Swapping side chains on a minibinder for a mycobacterial NHL repeat protein

The starting design is a 66-residue minibinder that lays its fifth strand alongside a strand of its target, an NHL repeat family protein from Mycobacterium.

Target: MDRGQTSVTAVGVDGNAEQALRAGLGATTVTADPVGRVLVADTRGGQLLVFGVDPLILRQAYPVRQAPYGLAGSRQLAWVSQTATNMVIGYDLSTGIPVERVRYPTVRQPNSLTFDDASGTLYVVSGSGDGVQVIEHAAGGR

Starting binder: GFRYVKYRYKNKNGKIRYVEVPIDEYVTIVYSYYELIRLKGENYLVVYMFDEYGEPYTFVHLVDDD

Modelled complex:
């Protein structure tokens, strides 16, 4: 039941994150990216949500199937893992519509992602004990 | 929070369909249009909306037009 539903703005350091998580049908993860957006993986709803901040406003919603969960922001791409198929996708958000630029198979249960803009390296941490996958030059450049 | 707006579109077969678009409570949409796009065997509805300040909002839905 979401017609006319009122979102609660949380007070405190994590207020934007909590409000952003409430936007999805089963949103489970949230992160910020370096360009000032908030990204949400709606794992049950199968979507990526993109918020502008200050104020927090939902700007984009894009279908991402297969249990999206892991998130990492970066200067070039927004990284989302698909935990049902053990994939990670890099989306270009700069055009206003997410455009898939790259995808990689991952370790099992790619639950945590971190991207290092300086090196272009994506780290994918397995939730099932497969360790840490390192994908160098993940955004497809050098 | 959000209100969910039923957004009406006509699919490729001329049938009227609806999707729900989440709009922040304090956002006033004054203009919108949509595109139907087929990519990699999937049908997408792309809804473009603009508020009273000209700010863009984009909502992409996977739709079943078959």
């Amino acid at each position: 039941m979401d017609r006319g539903q009122t979102s609660v703005t949380a007070v405190g350091v994590d207020g934007n994150a909590e409000q952003a998580l409430r936007a999805g049908l089963g949103a489970t993860t949230v992160t910020a990216d370096p360009v000032g957006r908030v990204l949400v993986a709606d794992t049950r709803g199968g979507q990526l949500l993109v918020f502008g901040v200050d104020p927090l406003i939902l700007r984009q919603a894009y279908p991402v199937r297969q249990a999206p969960y892991g998130l990492a922001g970066s200067r070039q791409l927004a990284w989302v893992s698909q935990t049902a198929t053990n994939m990670v996708i890099g989306y270009d958000l700069s055009t206003g519509i997410p455009v898939e630029r790259v995808r990689y198979p991952t370790v099992r249960q790619p639950n945590s992602l971190t991207f290092d803009d300086a090196s272009g390296t994506l780290y994918v941490v397995s939730g099932s004990g497969d360790g840490v996958q390192v994908i160098e030059h993940a955004a497809g450049g050098r | 929070g959000f209100r969910y707006v039923k957004y009406r579109y006509k699919n490729k077969n001329g049938k009227i369909r609806y999707v729900e678009v989440p709009i922040d409570e304090y956002v006033t949409i004054v203009y919108s249009y949509y595109e139907l796009i087929r990519l990699k065997g999937e049908n997408y509805l792309v809804v473009y909306m603009f508020d009273e300040y000209g700010e863009p909002y984009t909502f992409v839905h996977l739709v079943d037009d078959d």

Binder T58 and V60 pair backbone to backbone with target R59 and A61. Around them, binder side chains cover the target's nonpolar I57, L58, P63 and I97, and salt bridges reach its R59 and R65. All structures and binding outcomes here are computer predictions, not measurements. Each round alters the best design so far, the parent sequence.

What do F59->P and L62->Y do? Predicted affinity falls. These fifth-strand positions originally rest on target L58, P63 and R65, and the variant cannot be placed reliably. Proline may disrupt the strand, though neither swap is tested alone.

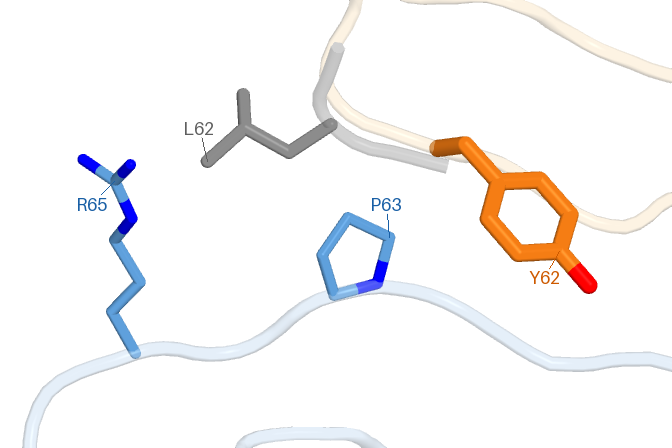
L62->Y on the parent's pose, with the old side chain gray, the new one orange, and target P63 and R65 blue. These views use one predicted model apiece and draw its polar contacts as dashes; only those that persist from model to model count as bonds in the text.

How about F2->H, E42->D, E55->L and F59->Y? The calculation disfavors them, and no dependable pose emerges. In the parent, F2 lies against target A23, F51 and L58. Histidine is more polar, and leucine cannot keep E55's salt bridge to target R59, so either could contribute.

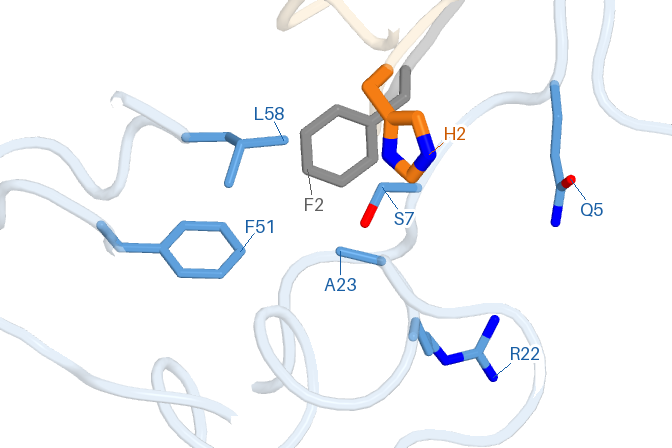
F2->H on the parent's pose, near target A23, F51 and L58.

What comes of F2->D, D24->K, Y48->F and F59->V? Predicted binding is weaker, with the placement uncertain. The parent's F2, D24 and F59 all touch target L58, so the set may disturb that patch from several sides.

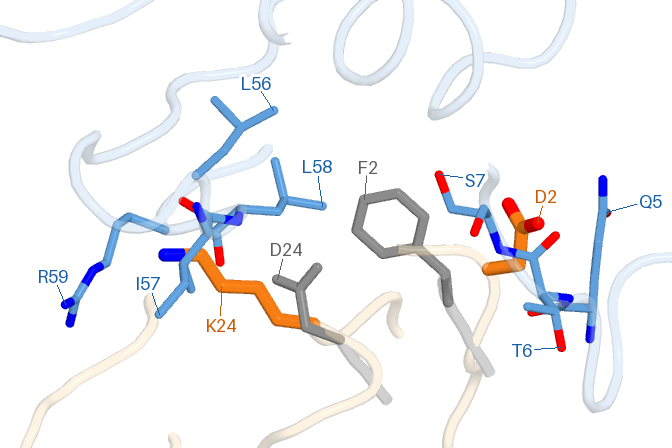
F2->D and D24->K on the parent's pose, near target I57, L58 and R59.

And E55->D with Y57->F? Predicted affinity rises, and both swaps enter the parent sequence. D55 keeps the salt bridge to target R59, while F57 adds target L58 to its contacts with I57 and R59. Shedding the hydroxyl may suit this greasy patch, but the credit cannot be divided.

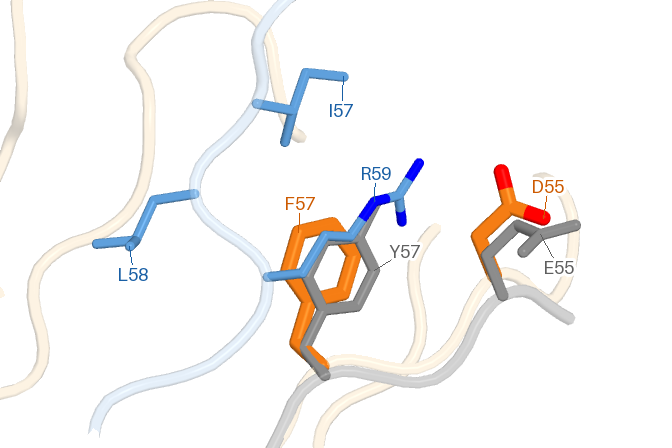
Y57->F and E55->D beside target I57, L58 and R59.

How do F2->K, L39->I, P56->Y and L62->P fare? Predicted affinity falls sharply, leaving no trustworthy pose. Plausible causes include a charge where F2 meets target A23 and L58, and a strand proline where L62 meets target P63 and R65.

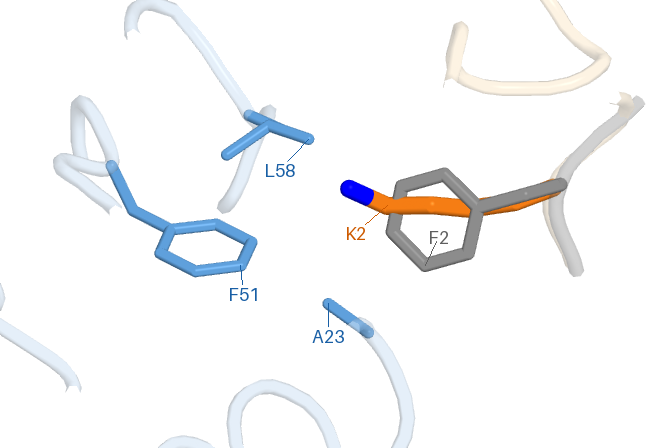
F2->K on the parent's pose, near target A23, F51 and L58.

What about G1->N with F57->Q? The pair is strongly disfavored by the calculation, and its pose is unresolved. G1 has no lasting target contact, so the likelier cause is losing F57's ring from target I57, L58 and R59.

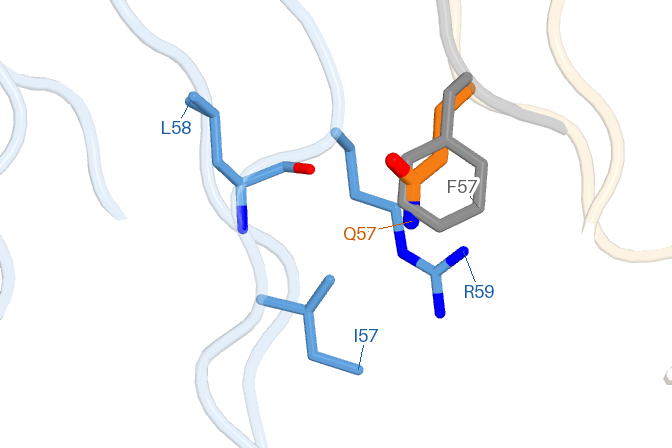
F57->Q on the parent's pose, beside target I57, L58 and R59.

What does I37->K do alone? Predicted binding is stronger, and K37 is carried forward. Neither residue at this third-strand position steadily touches the target, so contacts do not explain the gain.

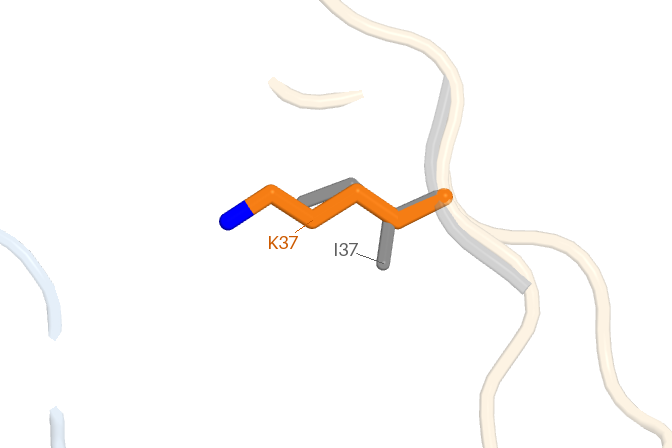
I37->K, with no target residue near enough to show.

What follows from T58->F? Predicted binding is much weaker, with no reliable placement. T58 pairs with target R59 and A61 and hydrogen-bonds to the backbone of target G96. A bulky ring probably crowds this spot and pries the strands apart.

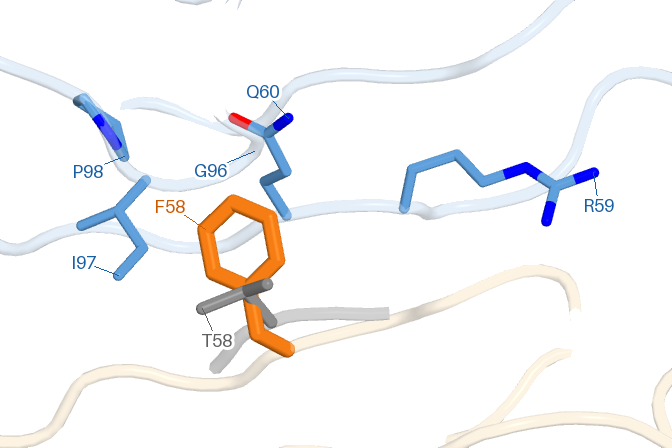
T58->F on the parent's pose, near target R59, Q60, G96 and I97.

Where does L39->E lead? The calculation favors it, and it joins the parent sequence. Position 39, also on the third strand, has no stable target contact before or after. Binder T58 now leans on target I97, so the benefit may be indirect.

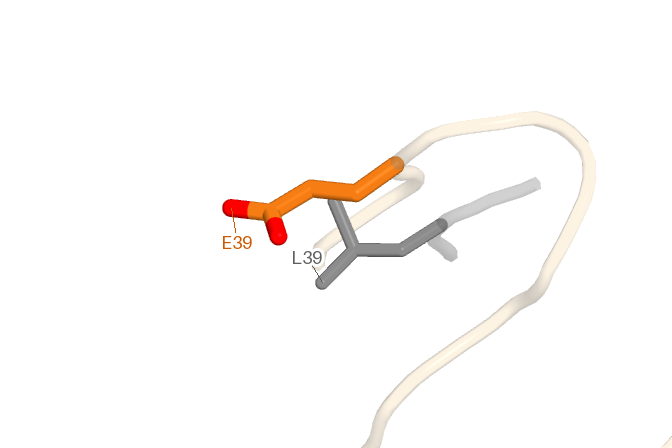
L39->E, with no target residue close by.

What happens with F2->Y? Predicted affinity falls. Phenylalanine reaches target A23, F51 and L58, whereas tyrosine keeps only L58. The binder shifts, and its D24 and Y26 lose hydrogen bonds to the target backbone at L58 and L56. In this setting the hydroxyl seems hard to accommodate.

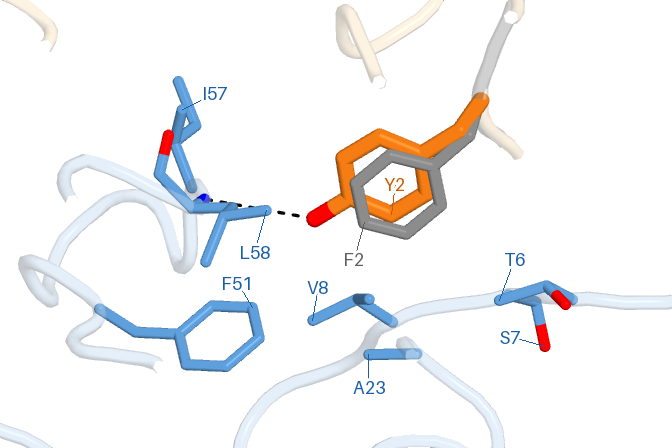
F2->Y near target A23, F51 and L58.

And H61->F? Predicted affinity is about level, so the parent sequence stays. Histidine has no steady partner on the target, and phenylalanine only grazes target P63.

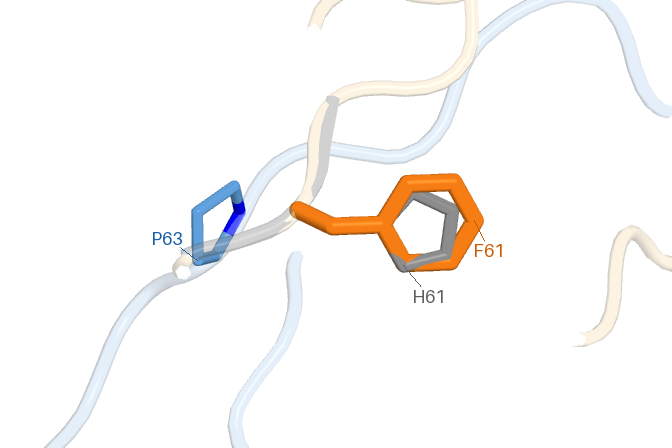
H61->F beside target P63.

What if F2->Y comes with K12->L? The calculation disfavors the pair. Y2 again holds only target L58, the same hydrogen bonds disappear, and binder D55 loses its bridge to target R59. Loop position 12 stays out of the interface.

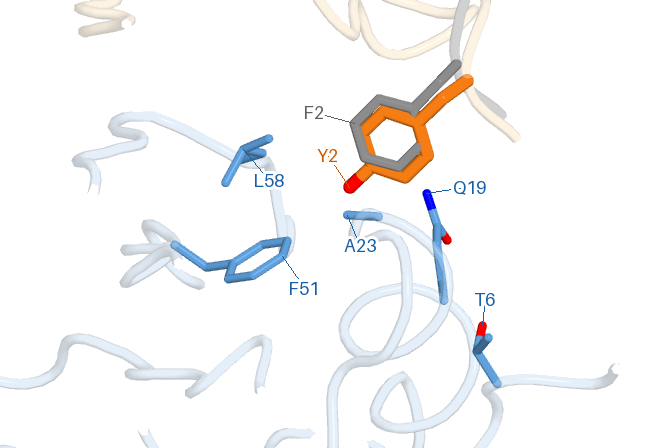
F2->Y near target Q19, A23, F51 and L58.

How does F2->Y fare alongside V21->F, E42->D and H61->F? Predicted affinity rises, and all four swaps are kept. In a shifted pose, Y2 rests on the target helix at Q19, R22 and A23 and hydrogen-bonds to Q19's backbone. D42 retains the bridge to target R65, F61 brushes target P63, and F21 makes no steady contact.

Elsewhere, binder P22 moves from target L58 to A23, and binder Y48 and F59 pick up target I97 and Q60, while binder T58 and V60 let go of target G96 and I97. Tyrosine's new hydrogen bond may help, but F2->Y alone is disfavored, so any benefit from it appears to depend on its companions.

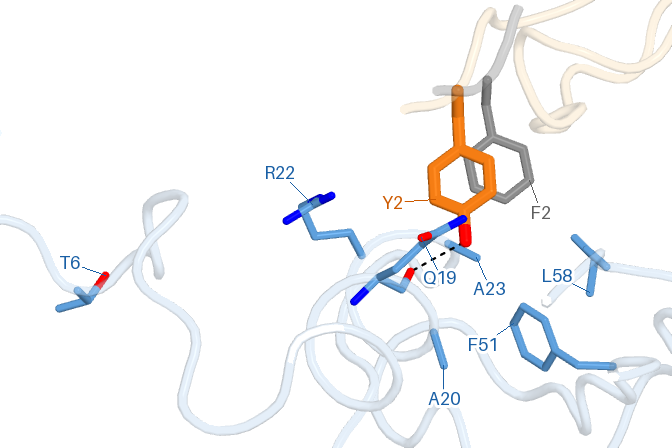
F2->Y beside target Q19, A20, R22 and A23.

What is the effect of D42->N? Predicted binding is weaker. The salt bridge to target R65 fades to a glancing contact, and the binder moves. Since asparagine is about aspartate's size, the missing charge is the likely reason.

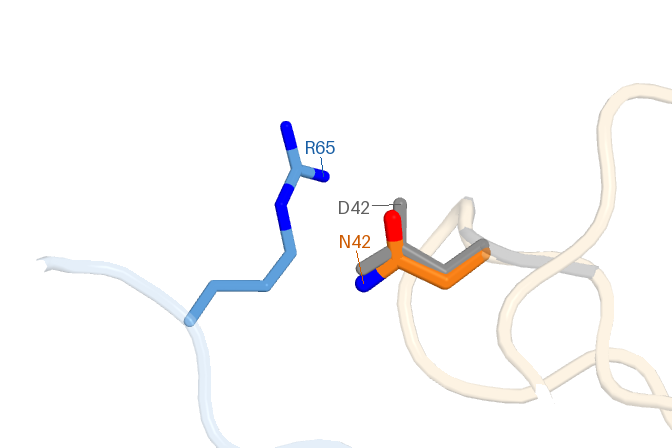
D42->N beside target R65.

What about R3->K, Y26->D, F57->H and V60->T? Predicted affinity falls. H57 hydrogen-bonds to target L58 and R59 but gives up packing against I57 and L58. T60 keeps valine's contacts, K3 skims target A10 and V13, and D26 has no steady partner. As the pose changes, binder V46 reaches target I97 and binder D51 bridges to target R59, but Y2 loses target Q19 and A23. The new contacts may not repay the lost packing.

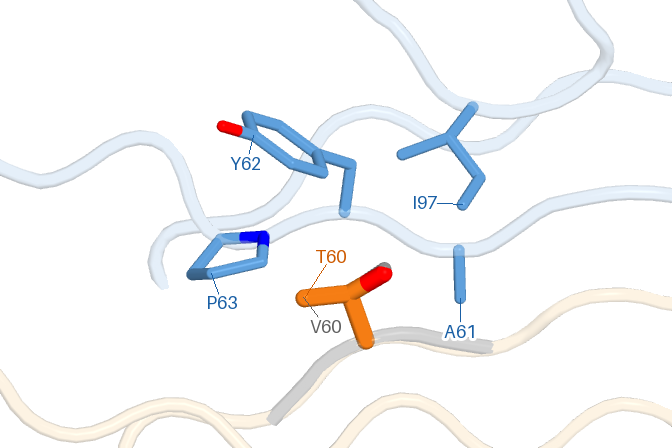
V60->T near target A61, Y62, P63 and I97.

What does Y48->V do? Predicted affinity falls steeply. Tyrosine lies against target I97, which the shorter valine apparently cannot reach. The binder shifts: its Y2 trades the hydrogen bond with target Q19 for one with L58, its D24 loses the bond to L58, and its F59 leaves target Q60.

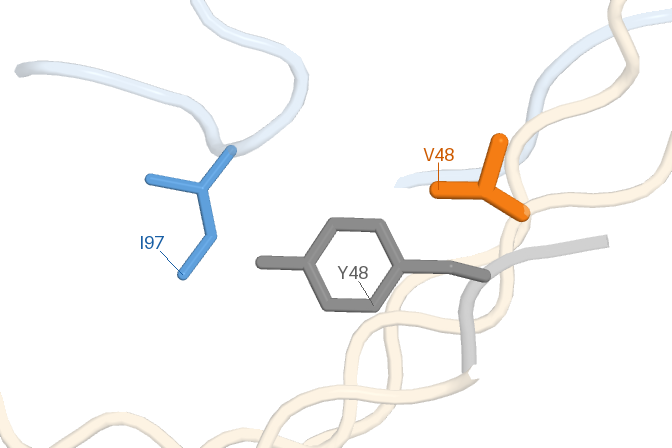
Y48->V beside target I97.

The best design comes from round 13 and carries F2->Y, V21->F, I37->K, L39->E, E42->D, E55->D, Y57->F and H61->F. Its predicted binding is far stronger than the starting design's, and its interface is modelled with confidence.

Final binder: GYRYVKYRYKNKNGKIRYVEFPIDEYVTIVYSYYELKREKGDNYLVVYMFDEYGDPFTFVFLVDDD

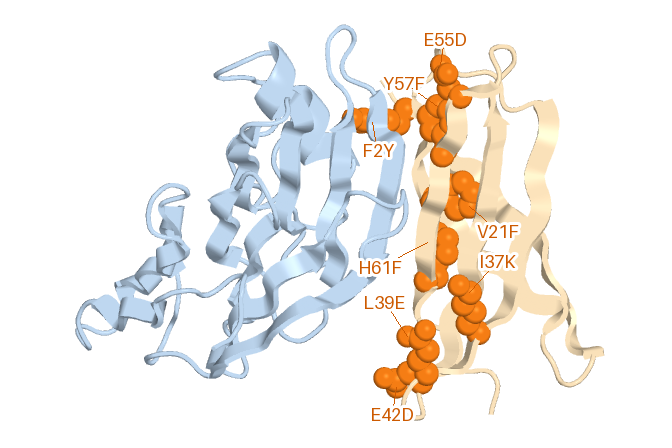
The final complex, with the target pale blue, the binder pale orange and the changed side chains as orange spheres.

For this target, the predictions favor a binder strand paired with target R59 and A61 through compact T58 and V60. They favor nonpolar cover around it: binder F57 and F59 over target I57 and L58, binder Y44 and L62 against target P63, and a large ring at binder 48 to reach target I97. Acidic residues at binder 42 and 55 complement target R65 and R59. Binder position 2 suits an aromatic ring, with tyrosine favored only in the combination that sets it on the target helix. Away from the interface, binder K37 and E39 are favored for unclear reasons.

The predictions argue against bulk at 58, a short side chain at 48 and a neutral one at 42. Less certainly, since they appear only in groups of swaps, they also disfavor new prolines in the pairing strand, polar residues at 57 and a charge at 2.